# Editing a nanobody against an Asticcacaulis helix-turn-helix protein

The target was a helix-turn-helix domain-containing protein from Asticcacaulis.

Target sequence: MDVERLIGWNFRRLRMLQNLSQEEMALRLGSVDQAYISQLESGGRNPTGRTIYRLARVLGVNPGELFSLDGAPNDIVGDPDVVETSVSVHGKRKR

Starting nanobody, numbered sequentially rather than by an antibody scheme: EVQLLESGGGEVQPGGSLRLSCAASGFTFSDYYMSWYRQAPGKQREWVSTILLNGWTLYAESVKGRFTISRDNAKNTLYLQMSSLRAEDTAVYYCARPTSVSSLQRGNPPPVWGQGTLVTVKP

This is the structural model for those sequences.
Amino acid sequence: MDVERLIGWNFRRLRMLQNLSQEEMALRLGSVDQAYISQLESGGRNPTGRTIYRLARVLGVNPGELFSLDGAPNDIVGDPDVVETSVSVHGKRKR
Amino acid sequence: EVQLLESGGGEVQPGGSLRLSCAASGFTFSDYYMSWYRQAPGKQREWVSTILLNGWTLYAESVKGRFTISRDNAKNTLYLQMSSLRAEDTAVYYCARPTSVSSLQRGNPPPVWGQGTLVTVKP
């Protein structure tokens, strides 16, 4: 499972259900720009738990919605039994 | 104990209006999404509308522009204002407390719903 892409996919889905642009979402968050939202939605960000809570509040949903597997693409969900990582300790993103 | 009690159903002419109410108790109403579902005779239950935690509203395409969902958190009450009613809107209408936004359109029954109120639009 690619957790960052899962969060981004759910955020985009929930934003689009409400007919909100990436720019409108950035304005509602107040501390980010449209480029941040674009990177988040593409899986280019690893948000903290606090950031996930703020994203959910702005969307009007519970934080668990950002981790929903319902309808998620197979290339994001993958095999849920895979617990081993073969990637470097740096990964794709820095904290 | 969680309870949902619908009211406001009845008979109406085509093009008419009705307002449904749902009295909620046994939970912190403002913390939950609230939805309306309906079931026509011989058909499966279908999602109608949901109001989100920030007050944003979602509608099934078949009712968009004609129905308005709203809530009064101080009164623990959910509303559905129905206008331009058609024969196809004849159904039992259910108030529900869904667990997620992601599953609304599949018609999966929420774990908590009321007994329903009948709306009949005369042919």

The structures and binding effects here were all predicted by a model, and experiments might show something different.

Step 1. We began in the binder's CDR3 loop with Gln105Leu, replacing a glutamine that had no lasting contact with the target. Predicted affinity stood about level with that of the starting design, which remained the working design. The leucine lay against target Arg13 and Leu17, but these new contacts brought no clear benefit.

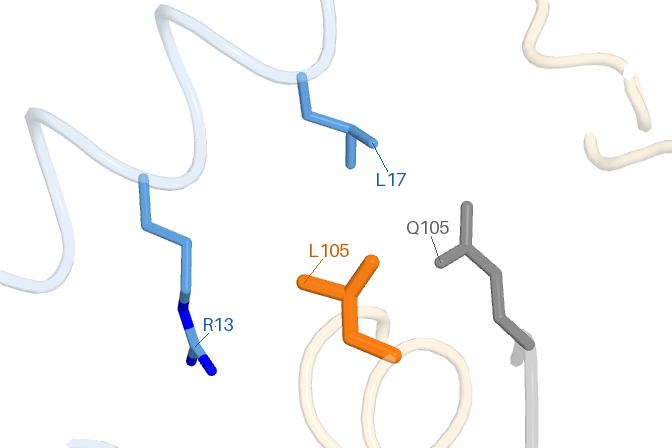
Gln105Leu near target Arg13 and Leu17, with the old binder laid onto the new pose, the old side chain gray, the new one orange and target residues blue. In every panel, a dashed line is a polar contact in that particular model; the text goes by what most predictions agree on, which may be fewer bonds.

Step 2. Next came Trp56Tyr in CDR2, with Val101Ile and Ser102Thr in CDR3. The tryptophan had rested on target Gln18, and the valine on target Leu14 and Glu65, bonding to the latter through its backbone. The serine had hydrogen-bonded to target Arg13 and Ser68 and touched Asp70. The binder's predicted grip tightened, and all three edits were carried forward. The tyrosine kept the contact with target Gln18 and added hydrogen bonds to its backbone and to Asn19, while binder Tyr33 and Asn54 also gained contacts. The isoleucine only grazed the target, and the threonine had no steady partner. A smaller, more polar residue at 56 may have helped, though this step could not separate the edits.

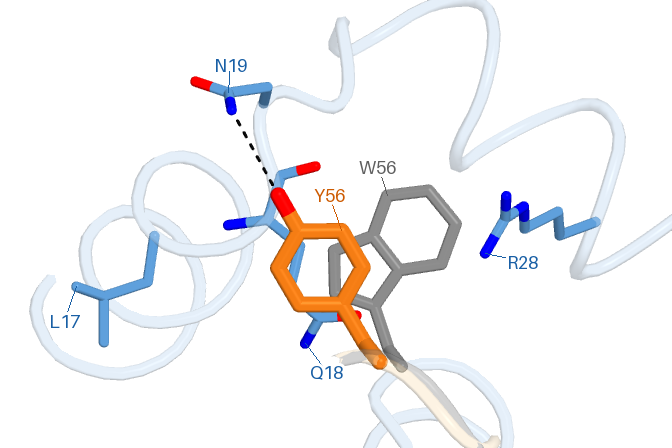
Trp56Tyr beside target Leu17, Gln18, Asn19 and Arg28.

Step 3. Gln105Leu came up again, now in a design where the glutamine just brushed target Asp70. The model rated this binder likely tighter than the working design, and the edit was kept. The leucine settled against target Leu17. Binder Thr102 gained contact with target Arg13 and hydrogen bonds to Glu65, although several contacts won in step 2 disappeared, including the bond to target Asn19. Pairing two leucines plausibly buried nonpolar surface, but the same edit had been neutral before, so its value seemed to depend on the surrounding residues.

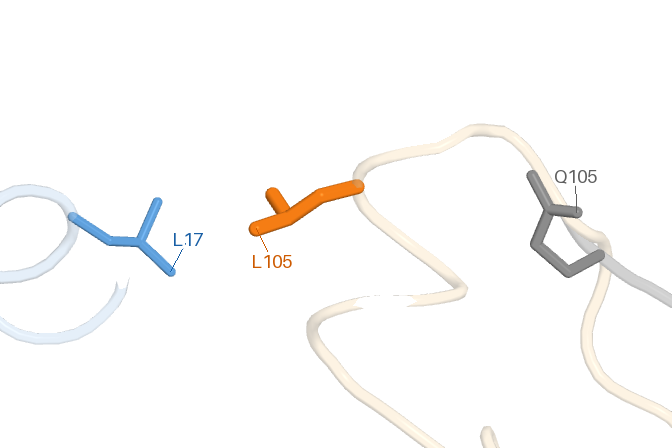
Gln105Leu beside target Leu17, with the old binder laid onto the new pose.

Step 4. This step combined Asn54Ser, Tyr56Trp and Arg106Pro. The asparagine had bonded to the backbone of target Val58 and lain against Gly60, the tyrosine had held target Gln18, and the arginine had covered target Asp70 and Gly71. In silico, the combination lowered affinity sharply, and it was dropped. No reliable bound arrangement emerged, so there were no new contacts to read. Serine may have been too short for the backbone bond, or proline may have distorted CDR3, but no single edit could be blamed.

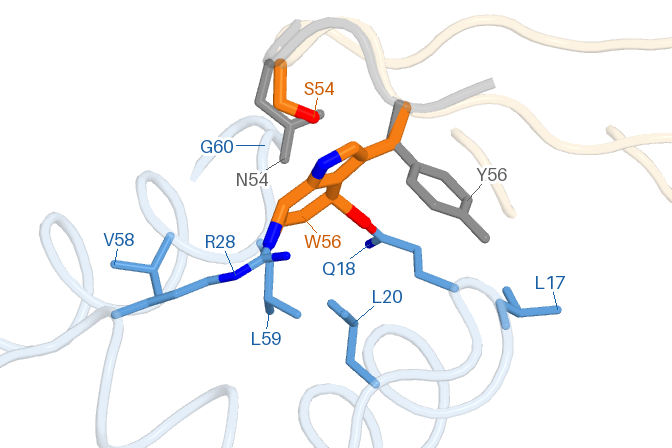
Tyr56Trp and Asn54Ser, with target residues including Gln18, Val58 and Gly60.

Step 5. Tyr56Trp was then tried alone, replacing the tyrosine that leaned on target Gln18 and bonded to its backbone. Our model estimated that the edit diminished binding, so the tyrosine stayed. Tryptophan still touched target Gln18 but made no hydrogen bond, and binder Ser100 lost its bond to target Glu65. The bulkier ring system was probably a poorer match for this polar patch at the end of a target helix.

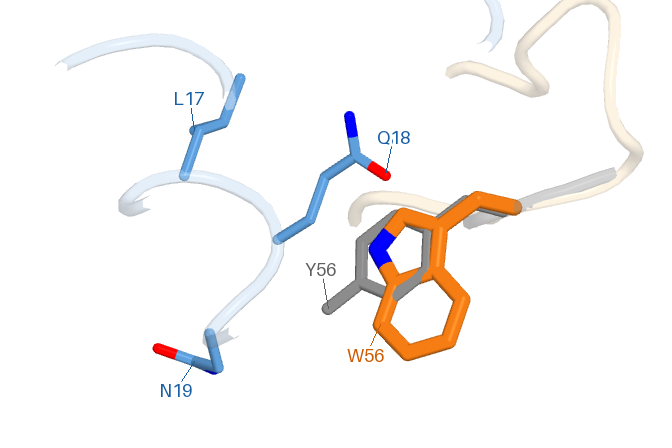
Tyr56Trp beside target Leu17, Gln18 and Asn19.

Step 6. Leu52Asp changed a CDR2 leucine that sat against target Gln18. The variant was predicted to be strongly affinity-lowering and was set aside. The model could not place it on the target with confidence. A likely reason was that aspartate removed a nonpolar contact and put a charge where it would be partly shielded from water.

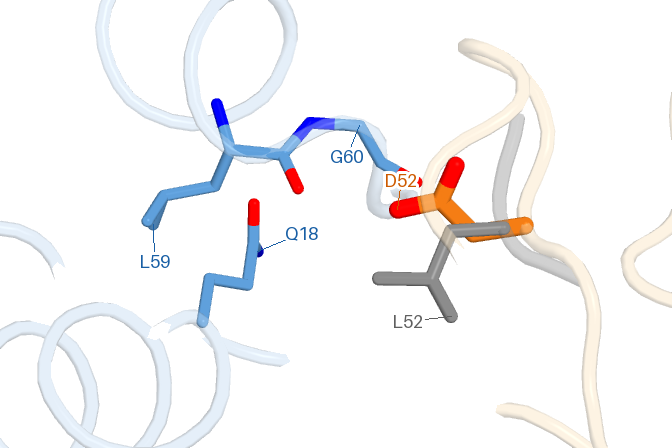
Leu52Asp laid onto the earlier design's pose, near target Gln18, Leu59 and Gly60.

Step 7. In CDR3, Ser100His replaced a serine that hydrogen-bonded to target Glu65. Computed affinity stood below that of the working design, and the serine was retained. Histidine only skimmed target Glu65, although binder Leu105 gained a contact with target Arg13. The ring may have been too large to sit beside the glutamate as serine had.

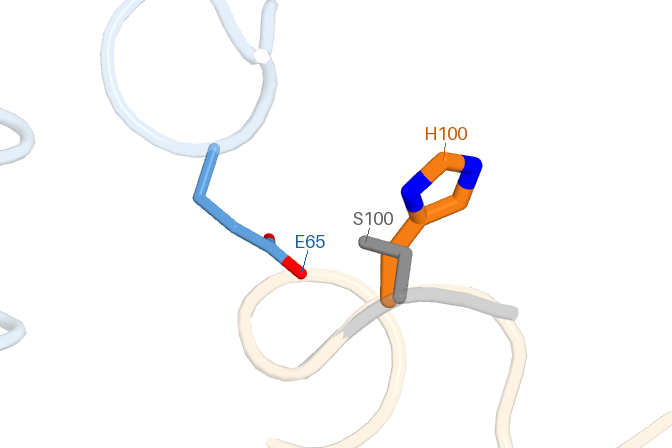
Ser100His beside target Glu65.

Step 8. The binder was altered by Tyr56Ser, at the tyrosine that lay on target Gln18 and bonded to its backbone. Its modelled grip was tightened, and this became the working design. Serine made only glancing contact with target Gln18 and Arg28, and binder Ser100 lost its bond to target Glu65. However, binder Leu52 now reached target Gly60, and binder Leu58 reached target Gln18. Removing the ring probably let these leucines settle closer. The predicted order at 56, serine over tyrosine over tryptophan, suggested that small size mattered more than the residue's own contacts.

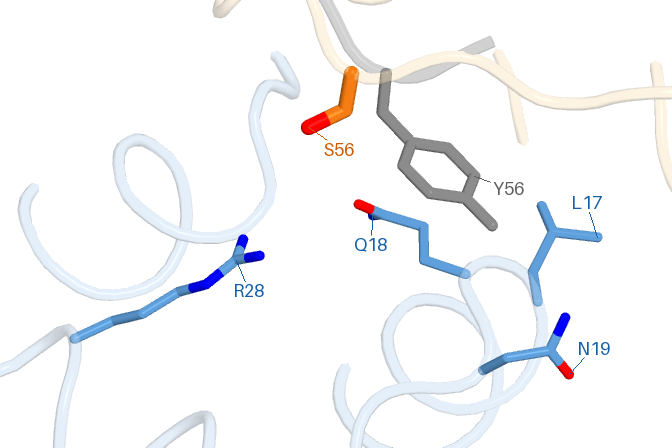
Tyr56Ser beside target Leu17, Gln18, Asn19 and Arg28.

Step 9. Leu53Ala, Asn54Tyr and Ser56Asn came together in CDR2. The leucine had lain across target Gly60, Val61 and Asn62, with a backbone-to-backbone bond to Gly60. The asparagine had bonded to the backbone of target Val58, while the serine had hardly touched the target. The model rated this binder likely far looser than the working design, and it was discarded. It had no dependable pose. Alanine may have left a gap, or tyrosine may have crowded the target backbone, but their effects could not be told apart.

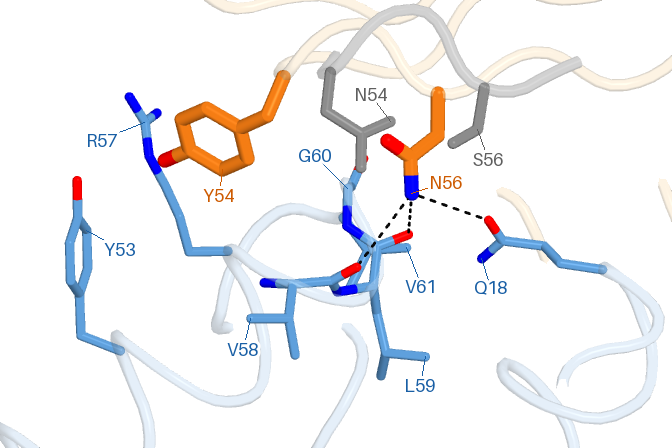
Asn54Tyr and Ser56Asn, with target residues including Gln18, Arg57, Val58 and Gly60.

Step 10. Tyr33Lys took us to CDR1. The tyrosine had pressed against target Val61 and Glu65, hydrogen-bonding to Glu65 and to the backbone of Asn62. In silico, the edit greatly lowered affinity, and it was not kept. The model found no convincing complex. Although lysine could in principle pair with a glutamate, its flexible chain probably could not replace a flat ring that held a hydroxyl in position.

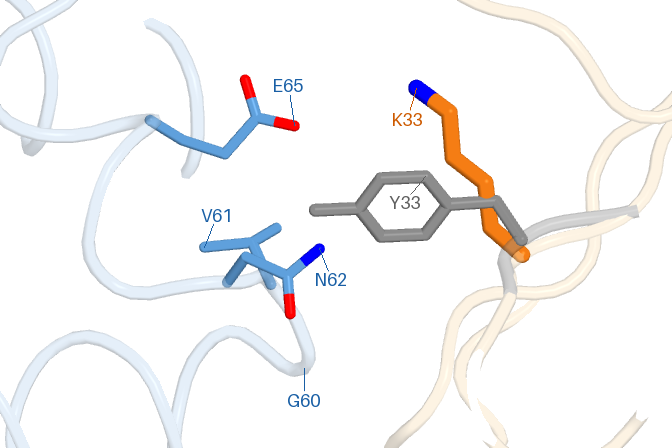
Tyr33Lys laid onto the earlier design's pose, near target Gly60, Val61, Asn62 and Glu65.

Step 11. Tyr33Asn put an amide in place of the same tyrosine, the partner of target Val61, Asn62 and Glu65. Our model estimated that it severely diminished binding, so the working design stood. Asparagine merely brushed target Gly60 and Val61 and made neither hydrogen bond. Binder Ile101 gained contact with target Val61, while binder Leu52 lost target Gly60. Polarity alone seemed insufficient without the tyrosine's reach.

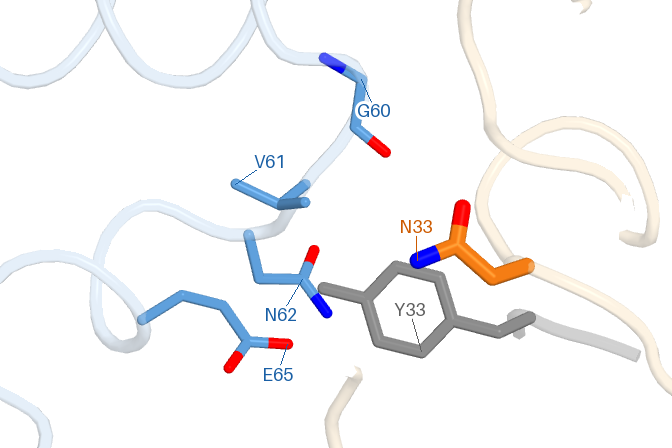
Tyr33Asn beside target Gly60, Val61, Asn62 and Glu65.

Step 12. Leu53Gln and Asn54Tyr were joined by Ile101Arg. The leucine and asparagine had held the stretch around target Gly60, and the isoleucine had rested on target Leu14 with a backbone bond to Glu65. The variant was predicted to be heavily affinity-lowering and was dropped. Its placement was too uncertain to give contacts. Swapping two nonpolar side chains for polar or charged ones may have been costly, as may the tyrosine at 54, which this step shared with step 9.

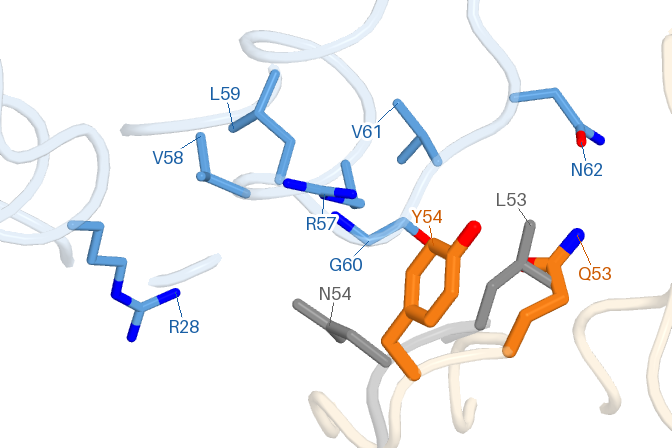
Asn54Tyr and Leu53Gln laid onto the earlier design's pose, near target residues including Val58, Gly60, Val61 and Asn62.

Step 13. Then came Tyr33Val, Ser100Ile and Leu105Ile. The tyrosine had bonded to target Asn62 and Glu65, the serine had grazed that glutamate, and the leucine had met target Leu17. Predicted affinity stood far below that of the working design, which was unchanged. No trustworthy pose was found. Given steps 10 and 11, losing the tyrosine could have been enough, so little could be learned about the two isoleucines.

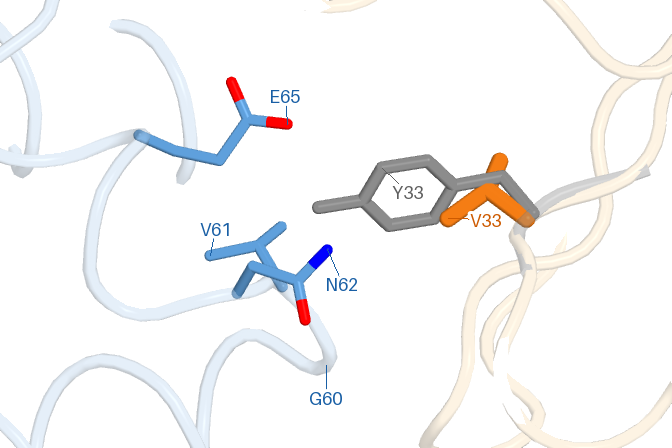
Tyr33Val laid onto the earlier design's pose, near target Gly60, Val61, Asn62 and Glu65.

Step 14. CDR3 was altered by Ser103Asn, Leu105Tyr and Arg106Tyr. The serine had hydrogen-bonded to target Asp70, the leucine had sat on target Leu17, and the arginine had lain along target Asp70 and Gly71. The binder's computed grip was greatly loosened, and the edits were rejected. Both tyrosines kept their predecessors' partners, but the asparagine lost the bond to target Asp70. Binder Thr102 lost its backbone bond to target Glu65 and binder Leu52 left target Gly60, while binder Ser100 and Ile101 gained contacts. The lost bonds may have mattered, as may removing a positive charge beside an aspartate, but neither was tested alone.

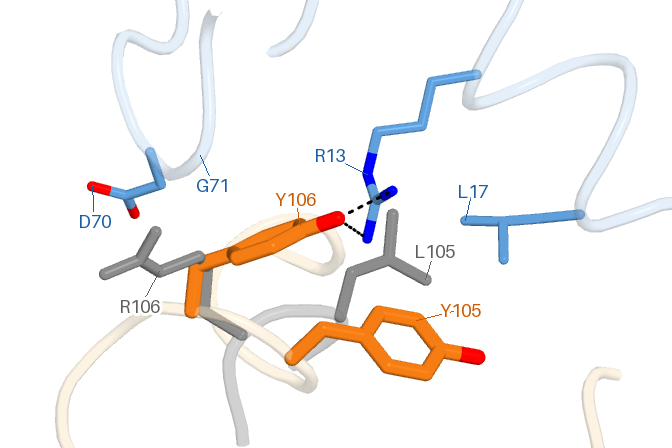
Arg106Tyr and Leu105Tyr beside target Arg13, Leu17, Asp70 and Gly71.

Step 15. Tyr33Phe removed the hydroxyl from the tyrosine that lay on target Val61 and bonded to Asn62 and Glu65. In silico, this lowered affinity by a wide margin, and the tyrosine stayed. Phenylalanine still rested on target Val61, but both hydrogen bonds were gone, and binder Thr102 shifted from target Ser68 toward Arg13 and Asp70. With the ring preserved, this was the clearest sign that the hydroxyl helped anchor the interface.

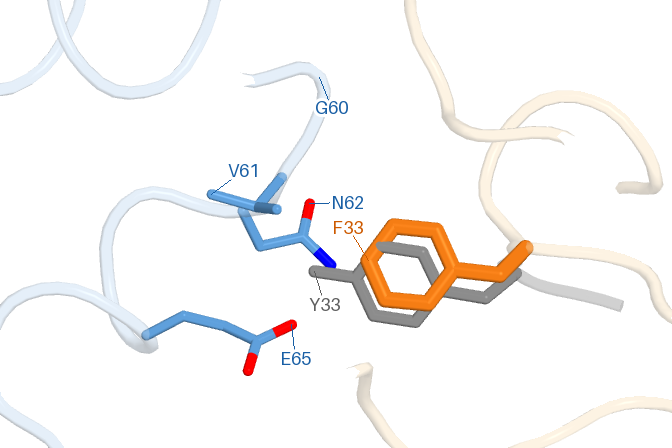
Tyr33Phe beside target Gly60, Val61, Asn62 and Glu65.

Step 16. Tyr33Asp, Ser100Asp and Ile101Thr changed three neighbours of target Glu65. The tyrosine had bonded to it, the serine had lightly touched it, and the isoleucine had offered it a backbone bond while resting on target Leu14. In silico, affinity fell steeply, and the edits were not carried forward. The model could not settle on a pose. Two new carboxylates may have repelled the glutamate, though losing the tyrosine could have explained the result alone.

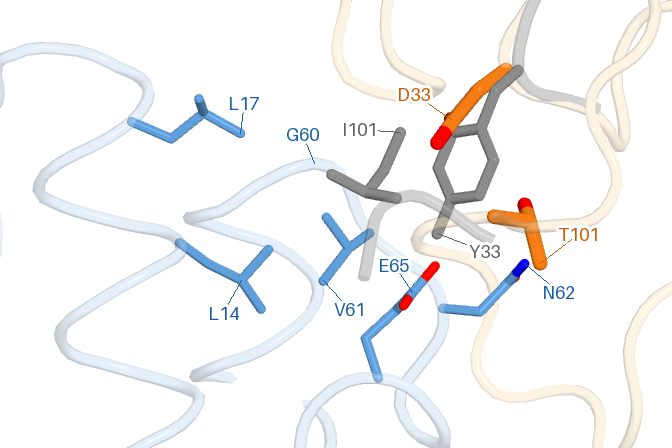
Tyr33Asp and Ile101Thr laid onto the earlier design's pose, near target residues including Leu14, Val61, Asn62 and Glu65.

The best design overall was the one from step 8. It differed from the start by Trp56Ser, Val101Ile, Ser102Thr and Gln105Leu, and it was predicted to bind far better, with a confidently modelled interface.

Final sequence: EVQLLESGGGEVQPGGSLRLSCAASGFTFSDYYMSWYRQAPGKQREWVSTILLNGSTLYAESVKGRFTISRDNAKNTLYLQMSSLRAEDTAVYYCARPTSITSLLRGNPPPVWGQGTLVTVKP

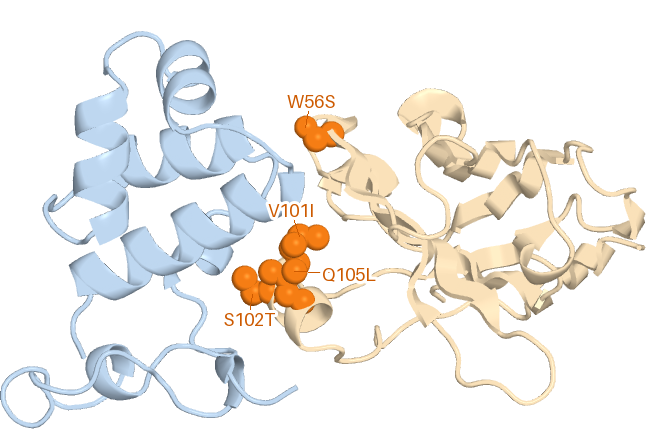
The whole final complex, with the target pale blue, the binder pale orange and the side chains that differ from the start as orange spheres.

So what did this target want from a binder? The predictions favored a close hold on the target stretch from Gly60 to Glu65. Binder position 33 needed tyrosine, apparently for both its reach and its hydroxyl. In the best design, binder Leu53 and Asn54 bonded to the target backbone, while binder Ile101 and Thr102 bonded to target Glu65 and covered target Leu14, Arg13 and Ser68. Those four positions were only ever edited in groups, so their individual needs were less certain.

Along the target helix bearing Leu17 and Gln18, the predictions favored nonpolar leucines at binder positions 52 and 105, alongside the unedited Leu58, with a small serine at 56. Near target Asp70, they favored keeping the binder's small, hydrogen-bonding Ser103 and positively charged Arg106, again on grouped evidence. They argued against replacing binder Tyr33, even with phenylalanine, against an acidic side chain at 52, and against added bulk at 56, at 100 and possibly at 54.